A nanobody against a PepSY domain-containing protein

The starting design is a 119-residue nanobody set against a PepSY domain-containing protein from Rhodobacterales. Every structure and outcome here is computed by a model, and none has been verified by experiment.

Target sequence: MLKRSVQILALATLIPVAALASSDKPSPDVEAKIRATLTEQGYEVRKVEKEDGEYEAYALKDGQKLEIYMNDKMEIIRIEED

Starting nanobody: QVQLVESGGGLVQPGGSLRLSCAASGSISSIELMGWYRQAPGEQRESVASMTSSGYTYYADSVKGRFTISRDNAKNTVALQMNSLKPEDTAVYYCHAFIRLRGRFTHYWGQGTQVTVSS

Predicted structure:
Amino acid sequence: MLKRSVQILALATLIPVAALASSDKPSPDVEAKIRATLTEQGYEVRKVEKEDGEYEAYALKDGQKLEIYMNDKMEIIRIEED
Amino acid sequence: QVQLVESGGGLVQPGGSLRLSCAASGSISSIELMGWYRQAPGEQRESVASMTSSGYTYYADSVKGRFTISRDNAKNTVALQMNSLKPEDTAVYYCHAFIRLRGRFTHYWGQGTQVTVSS
Repeated sequence: MLKRSVQILALATLIPVAALASSDKPSPDVEAKIRATLTEQGYEVRKVEKEDGEYEAYALKDGQKLEIYMNDKMEIIRIEED
Repeated sequence: QVQLVESGGGLVQPGGSLRLSCAASGSISSIELMGWYRQAPGEQRESVASMTSSGYTYYADSVKGRFTISRDNAKNTVALQMNSLKPEDTAVYYCHAFIRLRGRFTHYWGQGTQVTVSS
């Protein structure tokens, strides 16, 4: 039960978007803050998306792909293996 | 193999305090995230508080200002100081950790400890 706790609840959307037309992209300012915050913690951020009031960063650490979920206060809510 | 062992639950009056503790043991390479979830009867399990290896914290809105998470990386322990407890804080509290073992991160969970805030 707890081993596979709730399967992937946050679904990353893969919508190809123009820079200004995307509702799935964080603003440039927010994305910069997320990247800076995660880089300081040792993550190599590959991509940041916005979904339903949360931010999802796709990142690498020690060669392993991770999905990092953050709220609008730049707090890490949870981390999943990609 | 990895084990998470919780302690510190119990029965307390509203306004009281409890301190939960959890220790991770086993062949652990690193612990990226340690924290606490809780689950009340009939409800889904929810994240309460967590801390990354770098010290970055998260708190659920319902507990901010009342709960404080702390972590001792040398001992692989995490603690949750719970102050100003309310009946709605009644739940089973689970230690959670995202632990690297042999090159992979995996989620680990404790057995849970009951916290009851009785009016």

Residues are numbered sequentially along each chain, without an antibody numbering scheme. In CDR3, the binder's F98 rests on target L66 and I79, while its H107 hydrogen-bonds to target E80 and the backbone of I79. Binder R100 and R104 form salt bridges with target D62 and E81. From CDR1, E32 engages target Y43 and K61, and L33 leans on target I79. CDR2 reaches target Q41, E75 and I77. Each step mutates the running best, initially this design.

1. Do F105G and T106K leave the nanobody binding better or worse? Worse, the model predicts. In CDR3, F105 makes a backbone hydrogen bond to target Q64, while T106 has no lasting contact. The variant cannot be placed reliably. Glycine can still offer a backbone bond, so the old contacts do not explain the drop.

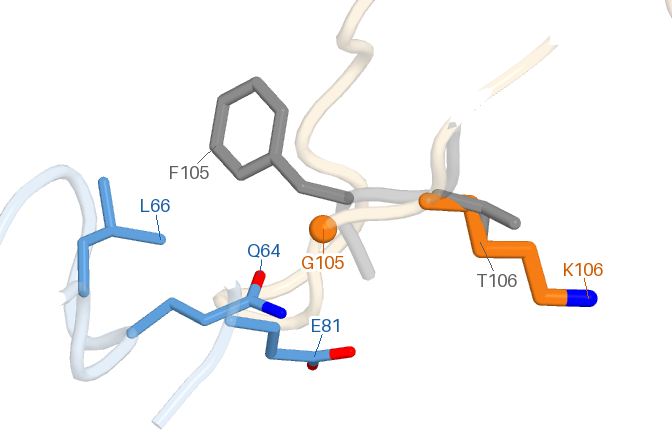
F105G and T106K overlaid on the earlier pose near target Q64, L66 and E81, with old side chains gray, new ones orange and target residues blue. Each close-up shows one of several predicted models, with close polar atoms joined by dashes; only those that persist from model to model count as bonds in the text.

2. What should we expect from S53R, S54F and Y58Q in CDR2? Binding is likely impaired. The serines only graze target K61 and Q41, but Y58 lies against target E75 and I77. No dependable pose emerges. Losing the aromatic ring may cost packing, and arginine may be unwelcome near a target lysine.

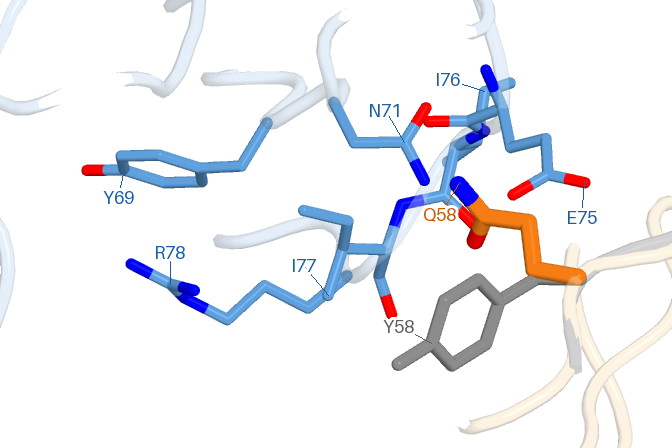
Y58Q overlaid on the earlier pose near target E75, I76 and I77.

3. Do S54T and F105R compromise binding? Yes, by prediction they do, and the model finds no convincing placement. Threonine is a modest change at the edge of target Q41. Arginine puts a long, charged side chain where the binder's backbone meets target Q64, making it the likelier suspect, though neither is tested alone.

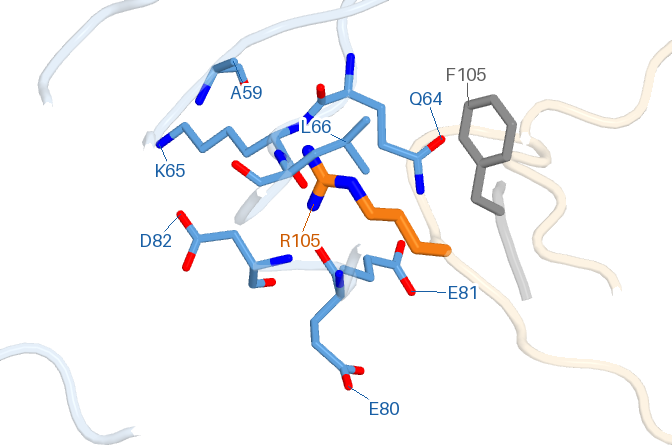
F105R overlaid on the earlier pose near target Q64, L66 and E81.

4. Do S54T, Y59R and F98L make a weaker binder? Yes, a weaker one is predicted, with no settled pose. S54 and Y59 merely brush target Q41 and E75, whereas F98 covers target L66 and I79. Leucine remains hydrophobic but may fill that patch less well than a broad ring.

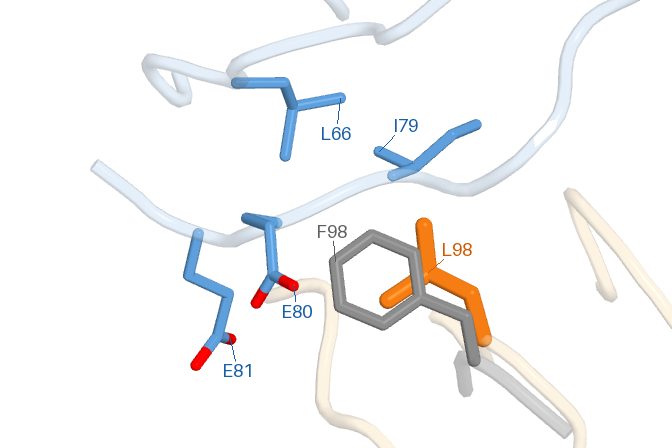
F98L beside target L66, I79, E80 and E81.

5. Up, down or flat: where do E32W and T57H send predicted binding? Down, and the pose becomes uncertain. T57 hardly meets target E75, but E32 hydrogen-bonds to target Y43 and pairs with target K61. Tryptophan adds bulk and cannot form that salt bridge, which may contribute to the loss.

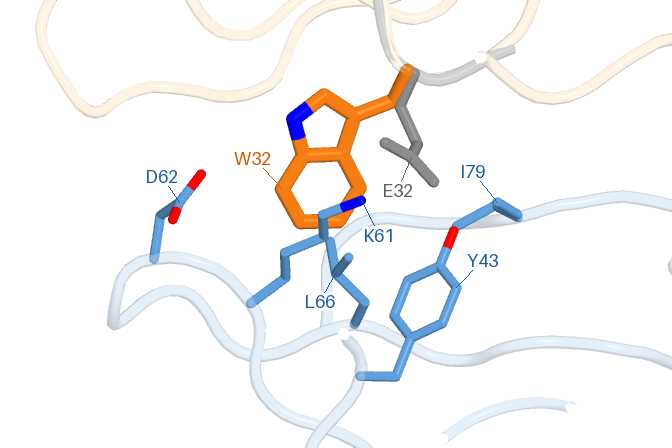
E32W overlaid on the earlier pose near target Y43 and K61.

6. Is binding better or worse with E32V, F105T and H107N? The prediction is worse, without a trustworthy pose. Valine has no polar group for target Y43 or K61. The other mutations alter residues that hydrogen-bond to target Q64, I79 and E80, so the cause cannot be narrowed to one position.

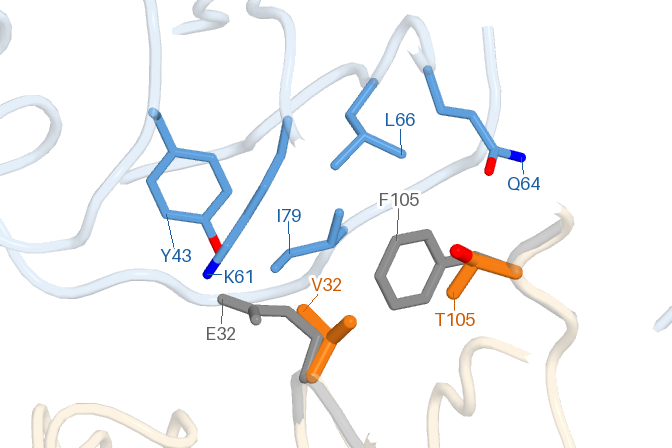
E32V and F105T overlaid on the earlier pose near target Y43, K61 and Q64.

7. What is the expected outcome of E32Q and S54H? Binding is likely comparable, but the nanobody sits differently. Q32 leaves target Y43 and K61 and only skims target E75 and I76. H54 trades a faint touch on target Q41 for a hydrogen bond to E75. The charge on E32 may help select the original pose. The starting design remains the running best.

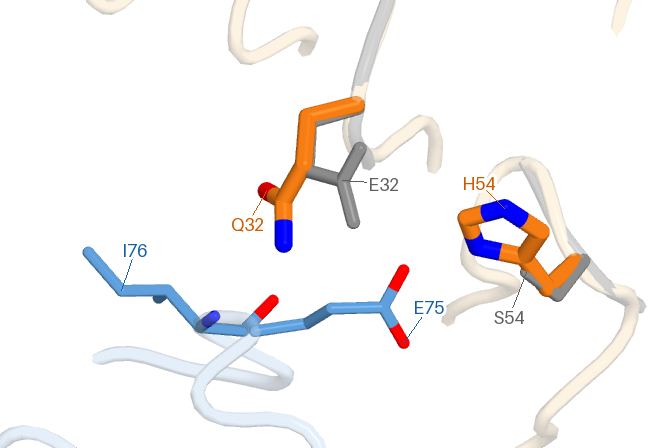
E32Q and S54H near target E75 and I76, with the old binder laid onto the new pose.

8. Is binding compromised by L33R, F105A and H107N? Yes, according to the model, which cannot dock the variant convincingly. Arginine puts a charge where L33 meets the hydrophobic target I79, a plausible mismatch. The two CDR3 mutations, at the bonds to target Q64, I79 and E80, could also contribute.

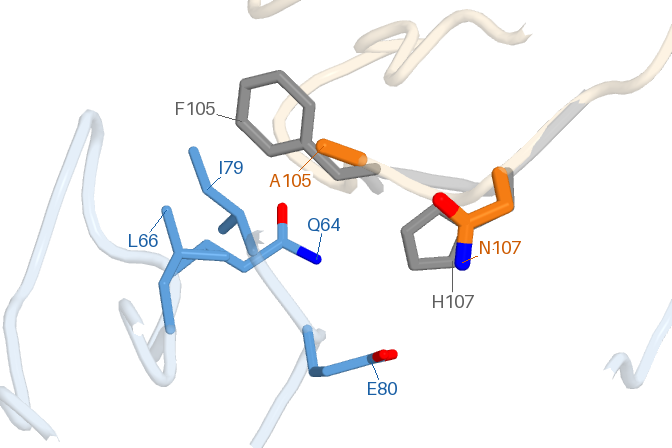
F105A and H107N overlaid on the earlier pose near target Q64, I79 and E80.

9. Do S54N, F105G and H107N make a weaker binder? No, a far stronger one is predicted, and it becomes the running best. N54 now sits against target Q41. G105 keeps the backbone bond to target Q64, and N107 keeps both bonds to target I79 and E80. Binder L33 gains packing on target I76 and R78, and binder S50 gains a hydrogen bond to the I76 backbone. Binder T52 loses its bond to target Q41, and R100 its packing on target D62.

   Smaller CDR3 side chains may let the nanobody settle closer to the target strand. Yet F105G and H107N both appear in earlier, poorer variants, so the credit belongs to the combination.

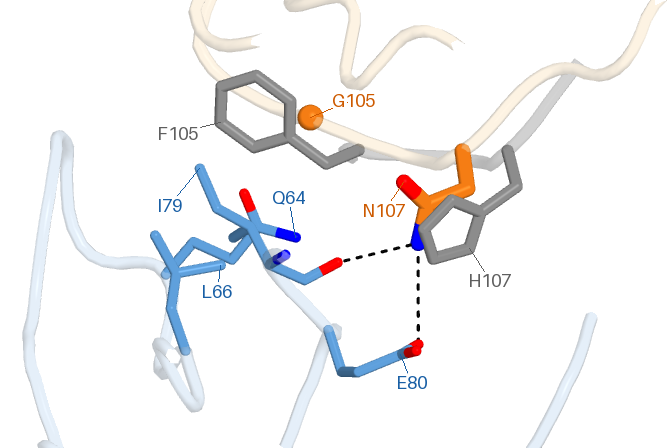
H107N and F105G beside target Q64, L66, I79 and E80.

10. Do F98S and R100K move predicted binding up, down or leave it flat? Sharply down from the new running best, with no reliable pose. Serine removes the ring covering target L66 and I79. Lysine keeps the charge of R100 but may not reproduce both its salt bridge to target D62 and its hydrogen bond to target Q64.

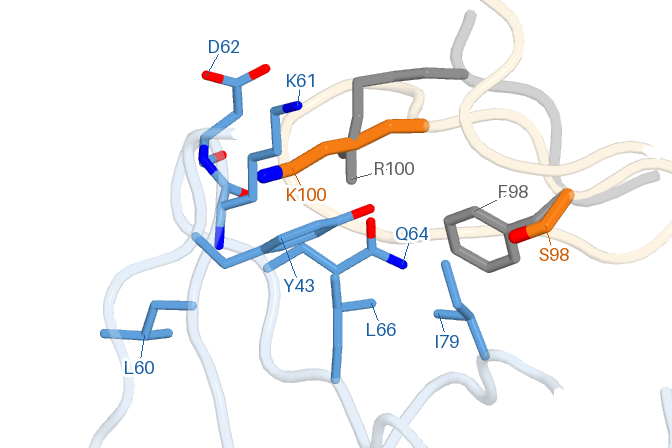
R100K and F98S overlaid on the earlier pose near target D62, Q64, L66 and I79.

11. Better or worse: how does the binder fare with T52L and N107D? Far worse in the model, which loses hold of the pose. T52 now rests on target I76, where leucine may be too bulky. Aspartate lacks the hydrogen-bond donor of N107 and brings a negative charge toward target E80, suggesting repulsion.

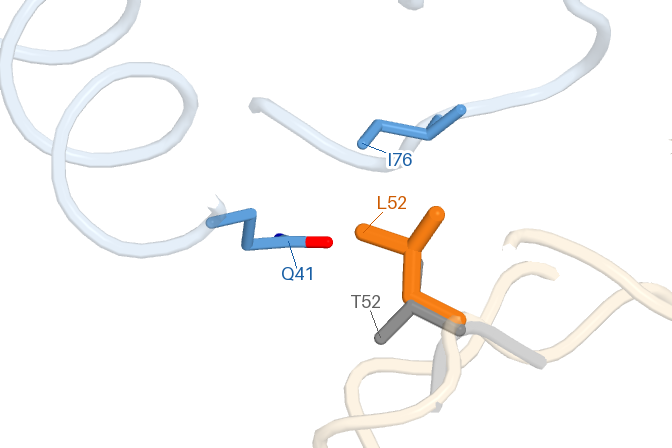
T52L overlaid on the earlier pose near target Q41 and I76.

12. What do we expect of L33F, N54S and T106L? Binding is likely much impaired, and no clear placement is found. L33 fits against target I76, R78 and I79, where a rigid ring might crowd. Serine offers target Q41 less surface, and leucine cannot keep the side-chain hydrogen bonding that T106 can offer its partner, target E81.

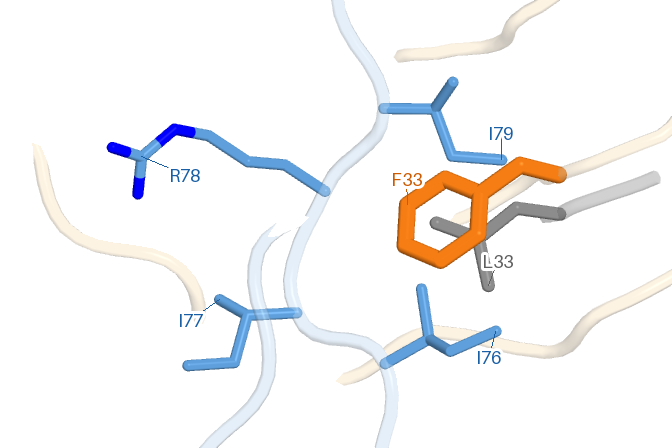
L33F beside target I76, I77, R78 and I79.

13. Do N54I and R100L compromise binding? Yes, severely, the model predicts, leaving the pose unresolved. Both put hydrophobic side chains against polar partners. N54 lies on target Q41, and R100 bonds to target D62 and Q64. Leucine would remove a like charge near target K61, but any relief appears insufficient.

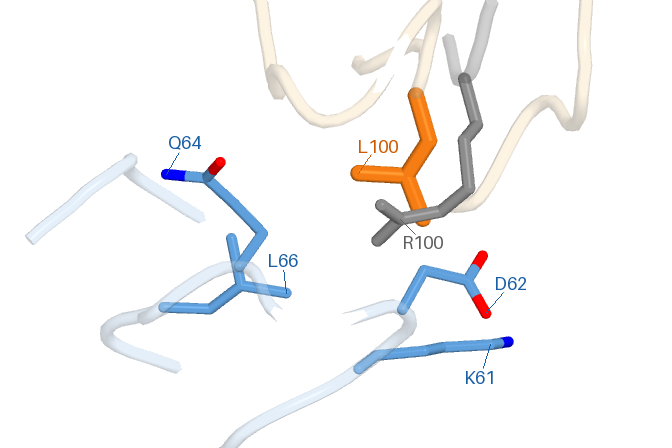
R100L beside target K61, D62, Q64 and L66.

14. Is the nanobody a weaker binder with T52N, R104S and G105W? Yes, much weaker by prediction, with no credible pose. Asparagine changes the residue resting on target I76, and serine gives up the salt bridge to target E81. Tryptophan may crowd the backbone approach to target Q64. The three effects cannot be separated here.

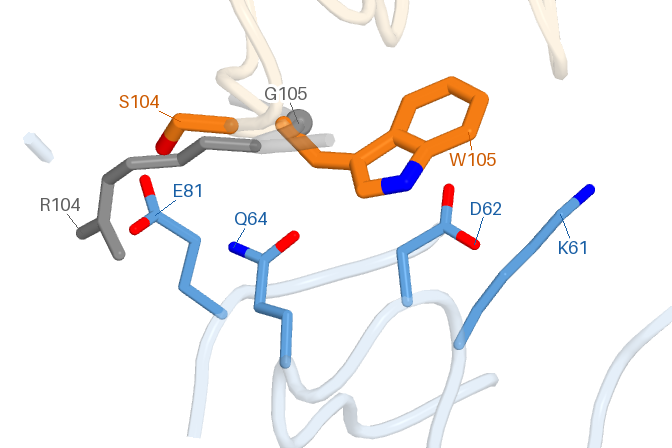
G105W and R104S overlaid on the earlier pose near target Q64 and E81.

15. Up, down or flat: what is predicted for N54S, L101A and T106G? Down, though the complex still takes shape. S54 only grazes target Q41, G106 loses the hydrogen bond to target E81, and binder R100 stops packing on target K61. Position 101 has no lasting contact either way. Small losses probably add up. Since a pose survives here, N54S alone seems unlikely to explain step 12.

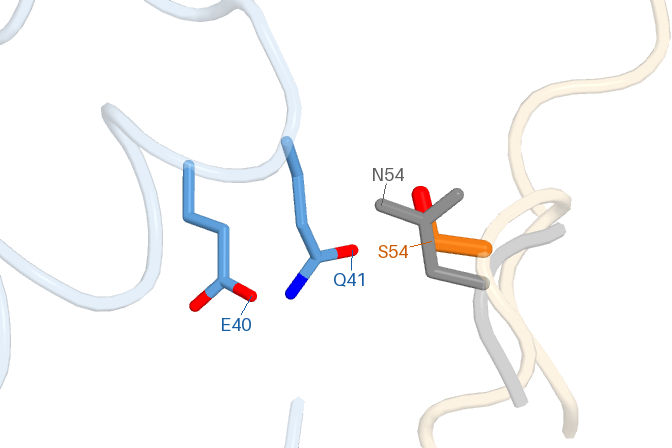
N54S beside target E40 and Q41.

16. Do S50W and F98L leave binding better or worse? Far worse, as modelled, and the placement is uncertain. Tryptophan probably cannot fit where the small S50 hydrogen-bonds to the backbone of target I76. As in step 4, leucine also replaces the ring on target L66 and I79.

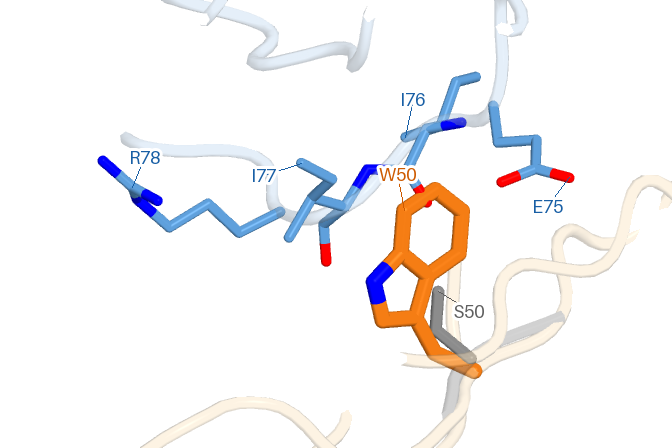
S50W overlaid on the earlier pose near target E75, I76, I77 and R78.

17. What outcome should we expect from T52N and Y56T? Binding is likely improved, and this becomes the running best. Position 52 exchanges packing on target I76 for a hydrogen bond to target Q41, which suits an amide. Y56 lay on target T37 and bonded to E40; the shorter T56 rests on target E75 instead. The gain comes even though binder R100 loses its salt bridge to target D62. Neither mutation is isolated, but the result suggests that R104S or G105W drove the loss in step 14.

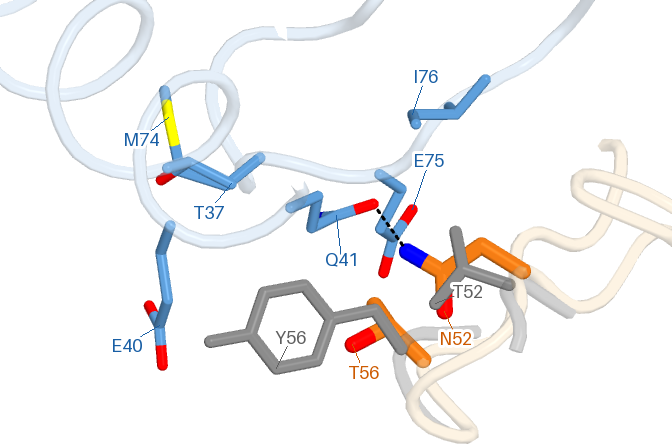
Y56T and T52N among target T37, E40, Q41, E75 and I76.

The best design overall carries T52N, S54N, Y56T, F105G and H107N. It is predicted to bind far better than the start, with moderate confidence in the modelled interface.

Final nanobody: QVQLVESGGGLVQPGGSLRLSCAASGSISSIELMGWYRQAPGEQRESVASMNSNGTTYYADSVKGRFTISRDNAKNTVALQMNSLKPEDTAVYYCHAFIRLRGRGTNYWGQGTQVTVSS

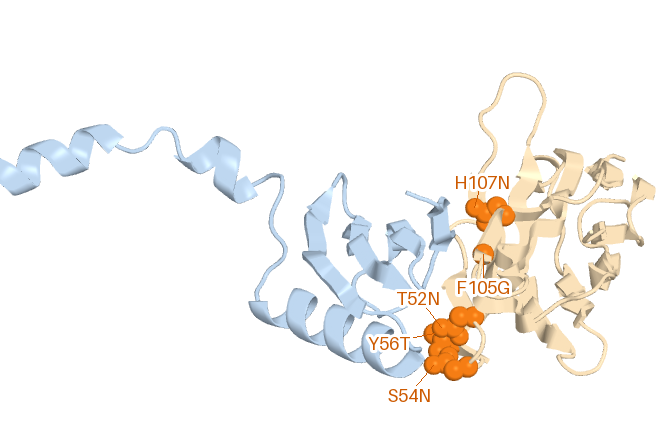
The final complex, with the target pale blue, the binder pale orange and the side chains that differ from the start as orange spheres.

So what does this target want from a binder? The predictions favor close cover of its stretch from E75 to E81, together with L66. That means aromatic rings at binder 98, over target L66 and I79, and at binder 58, over target E75 and I77. It also means leucine at binder 33, against target I76, R78 and I79.

Around that core, they favor compact polar residues: binder S50 for the target I76 backbone, N107 for the target I79 backbone and E80, N52 for target Q41, and T56 against target E75. Glycine at binder 105 suffices for the backbone bond to target Q64. At the rim, they favor keeping binder E32 for target Y43 and K61, R100 for target Q64, and R104 for target E81.

The predictions argue against bulk at binder 50 or 105, charge or a ring at 33, a smaller side chain at 98, and an acid at 107. Every step changes several residues at once, so each of these preferences is an inference from combinations.